# Shaping a nanobody against a UPF0033 domain protein

How does a binder cover an oily patch that is studded with charges? This site on a UPF0033 domain-containing protein from Alcaligenaceae sets leucine, proline and phenylalanine among lysine and arginine, across helices and neighboring loops. A partner must bury the nonpolar surface while leaving the charges paired or in water.

Target sequence: MSDTDRGGTQTPENQSGAEGAPAADMEIDATGLACPLPILRAKKALAQLESGQVLKVLTTDRNAIRDFQAFCRQTGNALVLQKEEGGRGIHYLRRR

Starting nanobody (VHH): QLQLVESGGGLVQAGGSLRLSCTASGSAEGAGWFRQGPGKEREFVAVILFSGGVTYYVDSVKGRFTISRDNAKNTLYLQMNSLKSEDTAVYYCAANENIDRPSWYWGKGTRVTVSS

Backbone model:
């Protein structure tokens, strides 16, 4: 068994940001969609994941930050990280 | 073409209850209620995804409003309890045939006025 050689085909890039955005198991693009479509798309995508897996959602609706906070509170999915980048909201949800 | 017909709006005093109905002439994957208060932008209120029956509410109505569907009647309901003056708005039923697409079909709206 080798140390880092098992991942030797992976690029060992320096990761910027100590916040540590989780690796996403699925990503959906909900940009250009208005509430509640990003939520509905996220619900559909989460149903395809197993407990503990992470969904990354991209949005442009300025209500999406609050909407995903409320969605996660109401459904028990964890809101792991939210950030805003280049006019987009980025939401990381962990399936309960 | 999907058609939506709302009913049940009216004048009600604060603390009261009202039930809105929306009948549809076709099928959809999800449906919901939006509202537009005086001088405000239209805002999301409640949505239900028909497969699985999963619901989601805006925080200001959670615990007071309940969205539900009668599959046999193809009818969407919004039960509104403990109404507040802030709930005064035109309420719109909306439905989406395929949630992978951004298209909503909209009703004409039903007015709800909550008096103090």
């Amino acid at each position: 068994m080798s140390d880092t050689d098992r991942g030797g085909t992976q690029t060992p890039e320096n990761q910027s940001g100590a916040e540590g955005a989780p690796a996403a198991d699925m990503e959906i693009d909900a940009t250009g969609l208005a509430c509640p479509l990003p939520i509905l798309r996220a619900k559909k995508a989460l149903a395809q994941l197993e407990s503990g897996q992470v969904l990354k959602v991209l949005t442009t609706d300025r209500n999406a930050i609050r909407d995903f906070q409320a969605f996660c509170r109401q459904t028990g999915n964890a809101l792991v990280l939210q950030k805003e980048e280049g006019g987009r909201g980025i939401h990381y949800l962990r399936r309960r | 073409q999907l058609q939506l017909v709302e009913s049940g709006g009216g004048l009600v005093q604060a603390g009261g209850s009202l039930r809105l109905s929306c009948t549809a002439s076709g099928s959809a994957e999800g449906a919901g209620w939006f509202r537009q208060g005086p001088g405000k932008e239209r805002e999301f209120v409640a949505v239900i995804l028909f497969s699985g029956g999963v619901t989601y509410y805006v925080d200001s109505v959670k615990g007071r409003f309940t969205i539900s569907r009668d599959n046999a009647k193809n009818t969407l309901y919004l039960q509104m309890n403990s109404l507040k003056s802030e709930d005064t708005a035109v309420y719109y039923c909306a439905a989406n045939e395929n949630i992978d697409r951004p298209s909503w079909y909209w009703g004409k709206g039903t007015r709800v006025t909550v008096s103090s």

Numbering runs sequentially along each chain and follows no antibody scheme. All structures and effects on binding are computed estimates, untested by experiment. Each step alters the template, meaning the best design so far.

## Y56A and P102M

Binder Tyr56, beside CDR2, rests against target Ile39, Asp67, Ala70, Phe71 and Gln74 and hydrogen-bonds to the Asp67 backbone. Binder Pro102, in CDR3, touches target Leu33. Would Y56A with P102M compromise the hold?

Yes, severely, by prediction, so the template stays. The variant cannot be placed reliably. Losing the ring probably empties part of the interface, though either substitution could contribute.

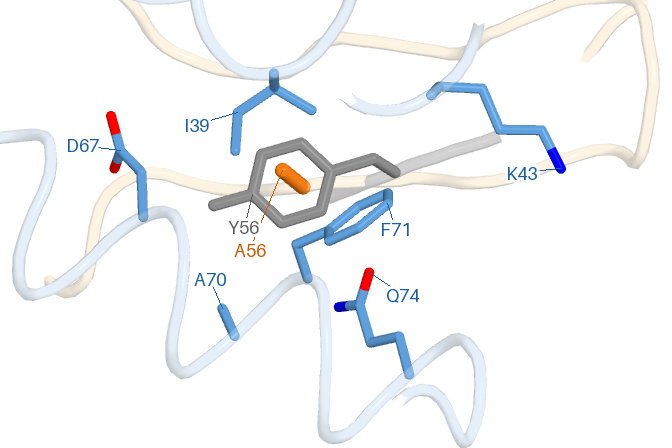
Y56A near target Ile39, Asp67 and Phe71, with the old side chain gray, the new one orange and target residues blue. Only one of the repeated predictions is pictured each time, with dashes for its possible hydrogen bonds; the text follows the consensus of the predictions, so the two can differ.

## Y56K and P102I

Does exchanging the same tyrosine and proline for lysine and isoleucine sacrifice binding strength?

Yes, predicted strength falls sharply, and the pair is dropped. No dependable pose emerges. Lysine is long, but presumably cannot imitate a flat ring.

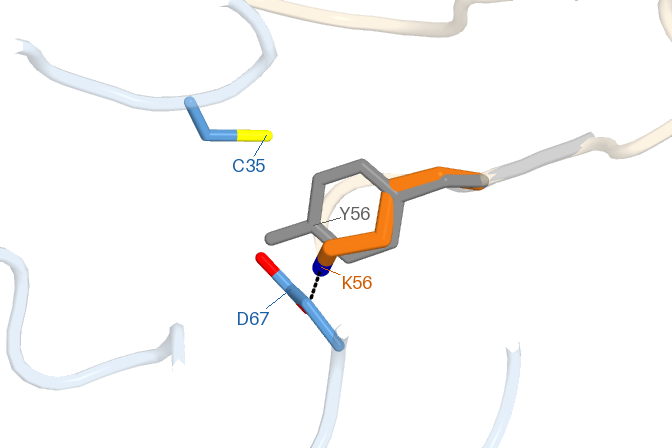
Y56K with target Cys35 and Asp67, the old binder overlaid on the new pose.

## Y56R and N96G

Arginine replaces binder Tyr56, while glycine replaces CDR3 residue Asn96, which grazes target Leu37. Is the effect on affinity positive, negative or null?

Strongly negative in the model, and neither is kept. The binding position is uncertain. Arginine may suit the tyrosine's largely nonpolar seat poorly, and glycine may loosen the loop.

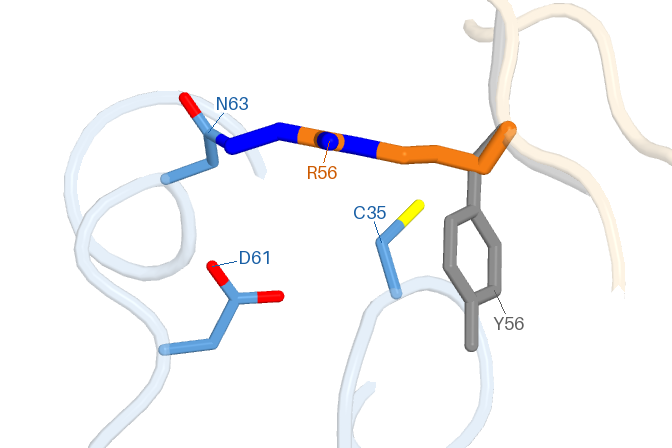
Y56R with target Cys35, Asp61 and Asn63, the old binder overlaid on the new pose.

## R101P

Binder Arg101, in CDR3, only brushes target Leu37. How would R101P change engagement?

It is expected to weaken engagement, so arginine stays. The pose becomes uncertain, which so faint a contact hardly explains. Proline may distort the loop.

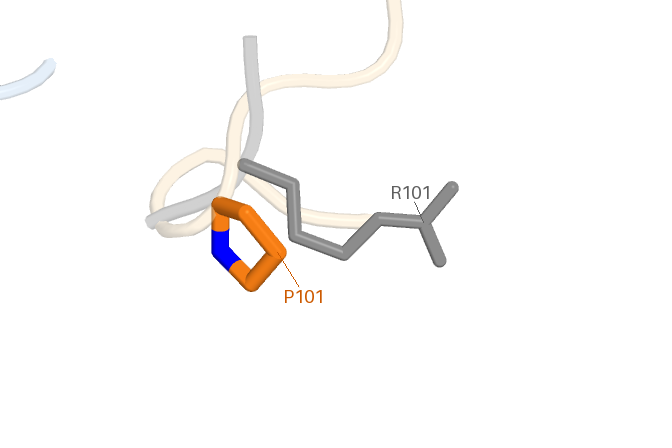
R101P, the old binder overlaid on the new pose, with no target residue near enough to draw.

## Y56N

Would replacing only Tyr56, which lies against target Ile39 and Phe71, with asparagine make the binder better?

Probably not; it looks worse and is set aside. No trustworthy pose results. This substitution isolates position 56 and suggests that a small polar amide cannot stand in for the ring.

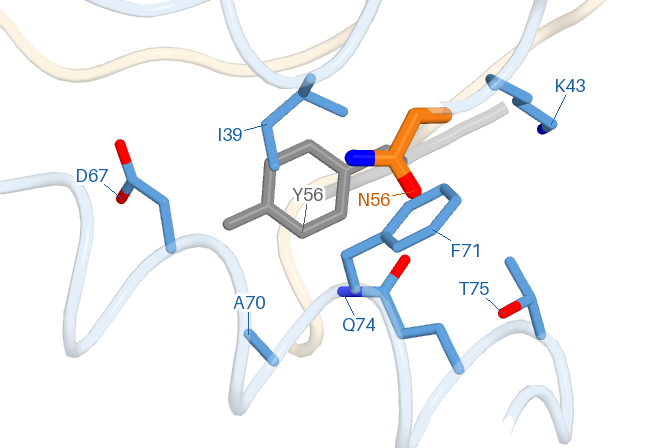
Y56N among target Ile39, Asp67, Ala70, Phe71 and Gln74.

## V54S and D100E

Binder Val54, in CDR2, touches target Lys43, and binder Asp100, in CDR3, forms salt bridges with target Arg41 and Lys44. What would you anticipate from V54S with D100E?

A predicted improvement, and both enter the template. Ser54 still meets Lys43, while Glu100 lies against Arg41 without either salt bridge. Binder Ile99 gains target Leu37, and binder Tyr56 stops packing against target Asp67. CDR3 may settle more comfortably, but neither substitution can be credited alone.

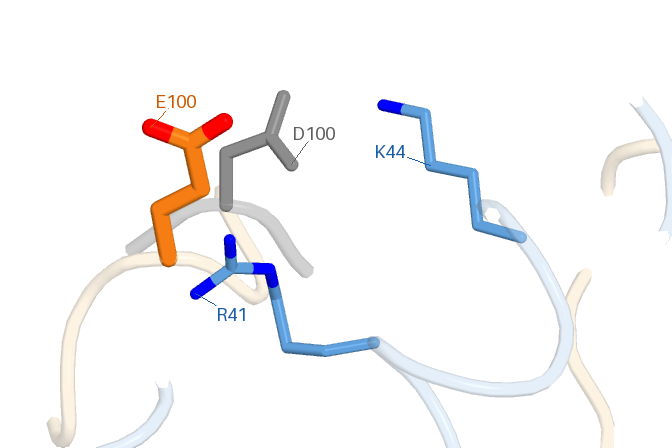
D100E beside target Arg41 and Lys44.

## Y56N alongside Ser54 and Glu100

Binder Tyr56 still contacts target Ile39, Ala70, Phe71 and Gln74 and keeps its hydrogen bond. Would Y56N compromise the hold here?

Yes, the modeled hold weakens, and tyrosine stays. Asn56 reaches only Ile39 and lacks the hydrogen bond, apparently being too short to span this surface.

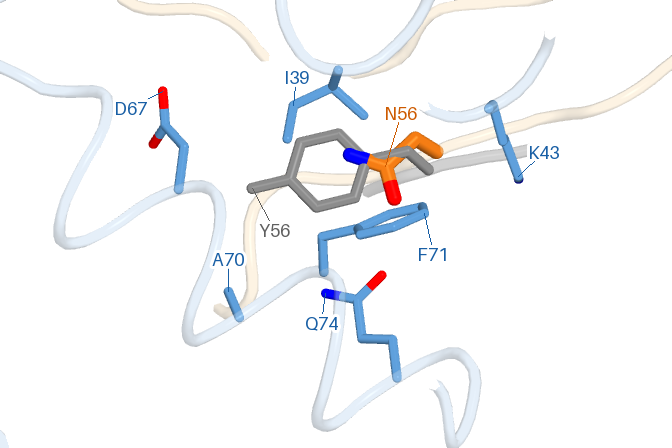
Y56N with target Ile39, Asp67, Ala70, Phe71 and Gln74.

## G30A

Binder Gly30, in CDR1, makes no lasting contact with the target. Does G30A sacrifice binding strength?

No, predicted strength improves greatly, and Ala30 joins the template. It merely grazes target Leu40, while binder Leu49 and Ile99 lose target Lys44 and binder Tyr56 loses target Ala70. These contacts do not explain the gain. Alanine restricts the backbone more than glycine does and may steady the loop.

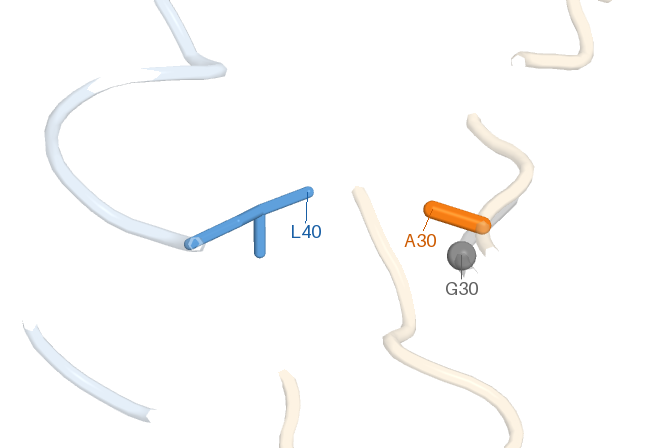
G30A near target Leu40.

## E100D and P102D

Binder Glu100 leans on target Arg41, and binder Pro102 on target Leu33. With aspartate at both positions, is the effect on affinity positive, negative or null?

Negative, as computed, so the template stands. Asp100 forms a salt bridge with Arg41, Asp102 touches target Leu37 instead of Leu33, and binder Ile99 trades target Leu37 for Lys44. The added charge pairing perhaps fails to repay the lost nonpolar packing.

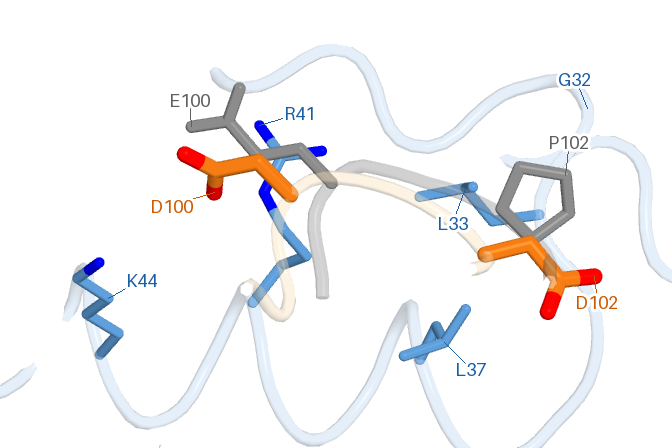
E100D and P102D with target Leu33, Leu37, Arg41 and Lys44.

## I99Y and E100Q

In CDR3, Ile99 nestles against target Leu37, Leu40 and Arg41, and Glu100 also meets that arginine. How would I99Y with E100Q change engagement?

Predicted engagement weakens greatly, and both are discarded. Tyr99 touches target Leu40 and Lys44, and Gln100 shifts to Lys44. Binder Leu49 gains target Leu40 and Lys43, but binder Glu29 loses its salt bridge to Lys44. The ring may fit poorly, and neutral glutamine may attract Arg41 less.

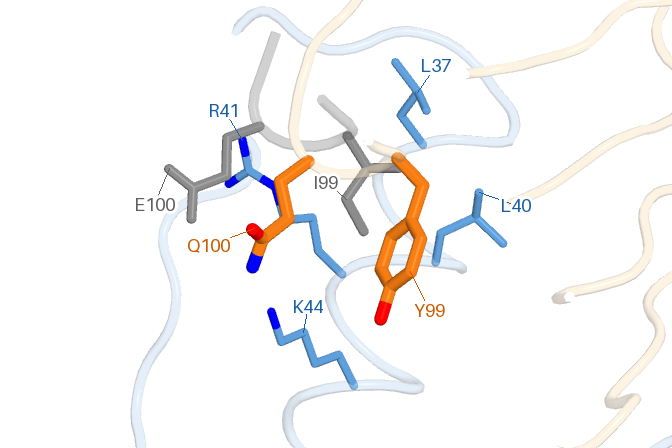
I99Y and E100Q with target Leu37, Leu40, Arg41 and Lys44.

## L49M

Binder Leu49, in CDR2, skims target Leu40. Would L49M make the binder better?

Probably not; it looks about the same, and leucine stays. Met49 sits more fully against Leu40, but the cost of ordering a flexible side chain may cancel the benefit.

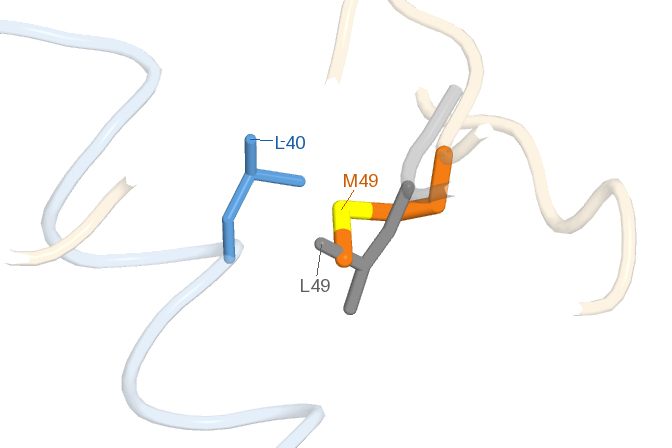
L49M beside target Leu40.

## E29D and S54F

Binder Glu29, in CDR1, forms a salt bridge with target Lys44, and binder Ser54 touches target Lys43. If you tried E29D with S54F, what would you anticipate?

An improvement in predicted binding, and both are carried forward. Asp29 has no persistent contact, whereas Phe54 spreads over target Leu40, Lys43, Phe71 and Thr75. Burying the ring plausibly outweighs the lost salt bridge, although this step does not separate the substitutions.

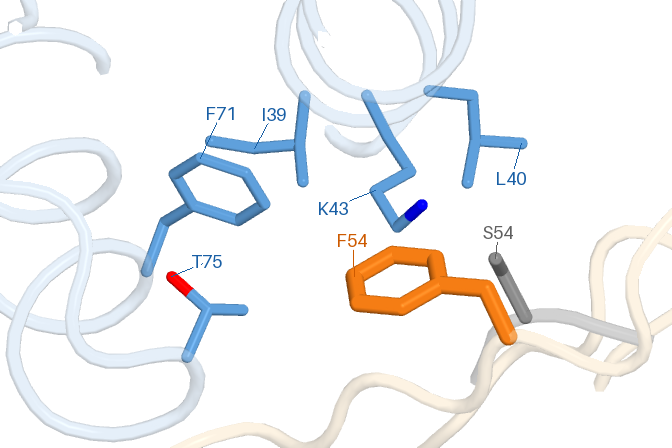
S54F among target Ile39, Leu40, Lys43, Phe71 and Thr75.

## P102F and W104V

In CDR3, Pro102 meets target Leu33, and Trp104 covers target Pro36 and Leu37. Would P102F with W104V compromise the hold?

Yes, the predicted loss is large, and neither is retained. Phe102 still touches Leu33, but Val104 falls out of steady contact. Binder Ile99 and Glu100 stop packing against target Arg41, though Ile99 gains a backbone hydrogen bond to it and binder Leu49 reaches target Lys44. Valine probably leaves a gap where the broad indole lay.

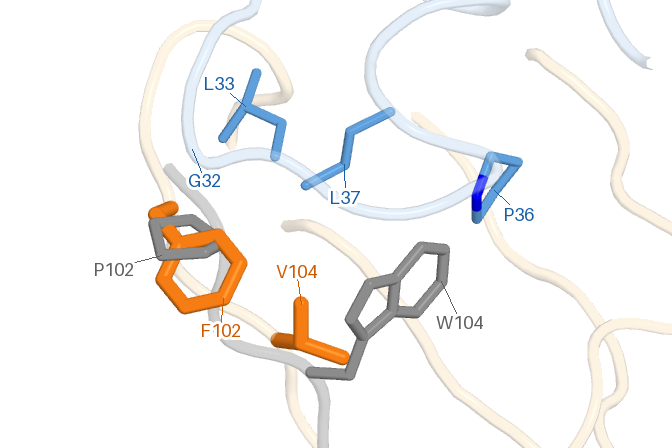
P102F and W104V with target Gly32, Leu33, Pro36 and Leu37.

## F54A

Binder Phe54 spans target Leu40, Lys43, Phe71 and Thr75. Does F54A sacrifice binding strength?

Yes, modeled strength declines, so phenylalanine remains. Ala54 keeps only Lys43. Because nothing else is substituted, this supports the idea that the ring earns its place by packing between the target's helices.

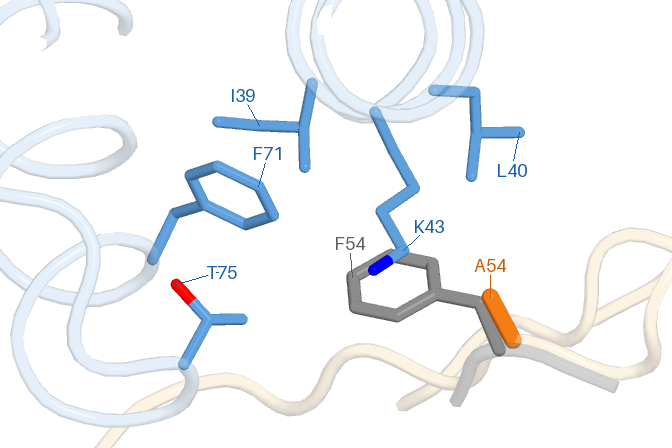
F54A with target Leu40, Lys43, Phe71 and Thr75.

## V47M and F54H

Binder Val47, just before CDR2, sits on target Pro36 and Leu40, sharing the latter with binder Phe54. Is the effect of V47M with F54H on affinity positive, negative or null?

Strongly negative by prediction, and the template is unchanged. Met47 keeps valine's partners, His54 reaches only target Lys43, and binder Ile99 loses target Leu37. Histidine may be too small and polar to replace phenylalanine, and methionine may crowd its neighbors.

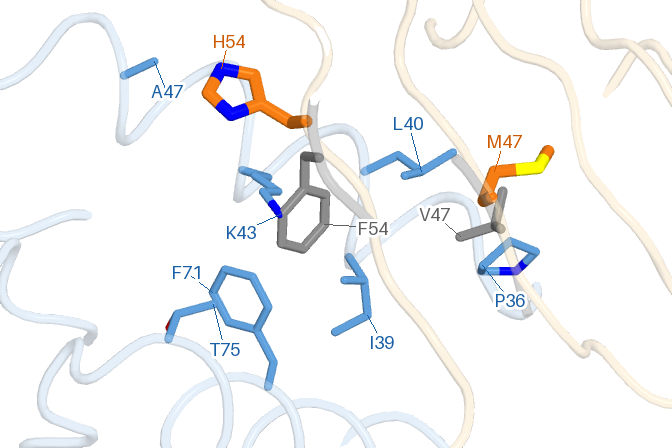
F54H and V47M with target Pro36, Leu40, Lys43 and Phe71.

## V47W and E100A

Binder Val47 contacts target Pro36 and Leu40, and binder Glu100 contacts target Arg41. How would V47W with E100A change engagement?

It is expected to weaken engagement greatly, and the pair is left out. Trp47 keeps only Pro36, and Ala100 just grazes target Lys44. Binder Ile99 loses target Leu37 and Arg41, and binder Pro102 loses target Leu33. Tryptophan may wedge the surfaces apart, while alanine may leave CDR3 less supported.

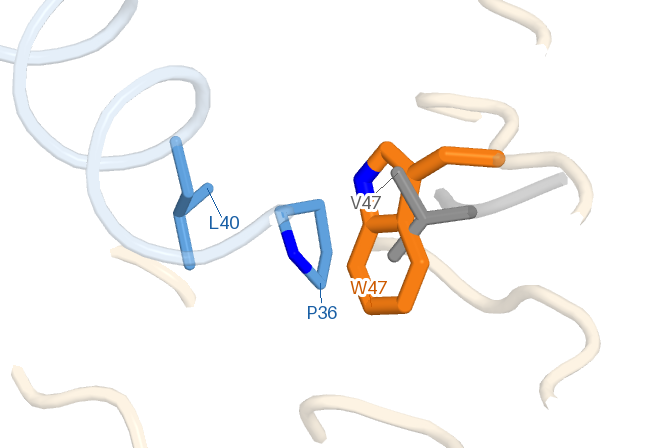
V47W beside target Pro36 and Leu40.

## The resulting design

The best design carries E29D, G30A, V54F and D100E. It is predicted to bind far better than the start, with a confidently modeled interface.

Final sequence: QLQLVESGGGLVQAGGSLRLSCTASGSADAAGWFRQGPGKEREFVAVILFSGGFTYYVDSVKGRFTISRDNAKNTLYLQMNSLKSEDTAVYYCAANENIERPSWYWGKGTRVTVSS

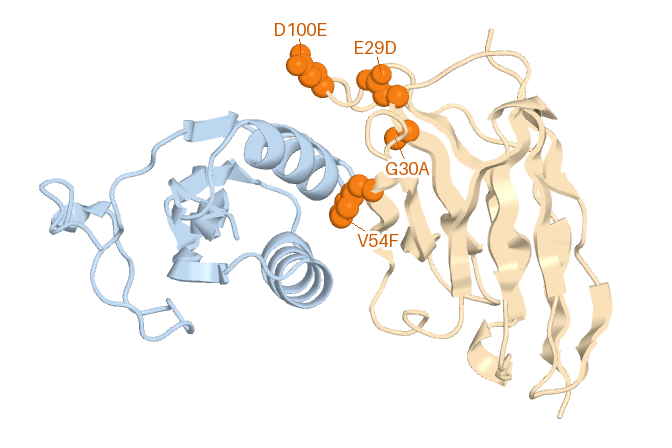
The whole complex, with the target pale blue, the binder pale orange and side chains that differ from the start as orange spheres.

## What does this target want from a binder?

The predictions favor aromatic rings against the helices: binder Tyr56 by target Ile39 and Phe71, hydrogen-bonded to the Asp67 backbone, and binder Phe54 between target Leu40 and Phe71. They also favor alanine over glycine at binder position 30, possibly for loop shape.

On the less direct evidence of paired substitutions, they favor the binder's compact Val47, branched Ile99, rigid Pro102 and broad Trp104 over the target's oily strip of Leu33, Pro36, Leu37 and Leu40, with binder Glu100 beside target Arg41. Binder Phe34 and Phe44 also cover Pro36, and binder Glu41 and Asp59 pair with target Arg62 and Arg73 respectively, though no step varies them.

The models disfavor small or charged replacements at binder position 56, alanine at 54 and proline at 101. Variants with extra bulk at 47 or 99, or less at 104, also fare poorly. Overall, the predictions reward well-fitted nonpolar side chains more consistently than added salt bridges.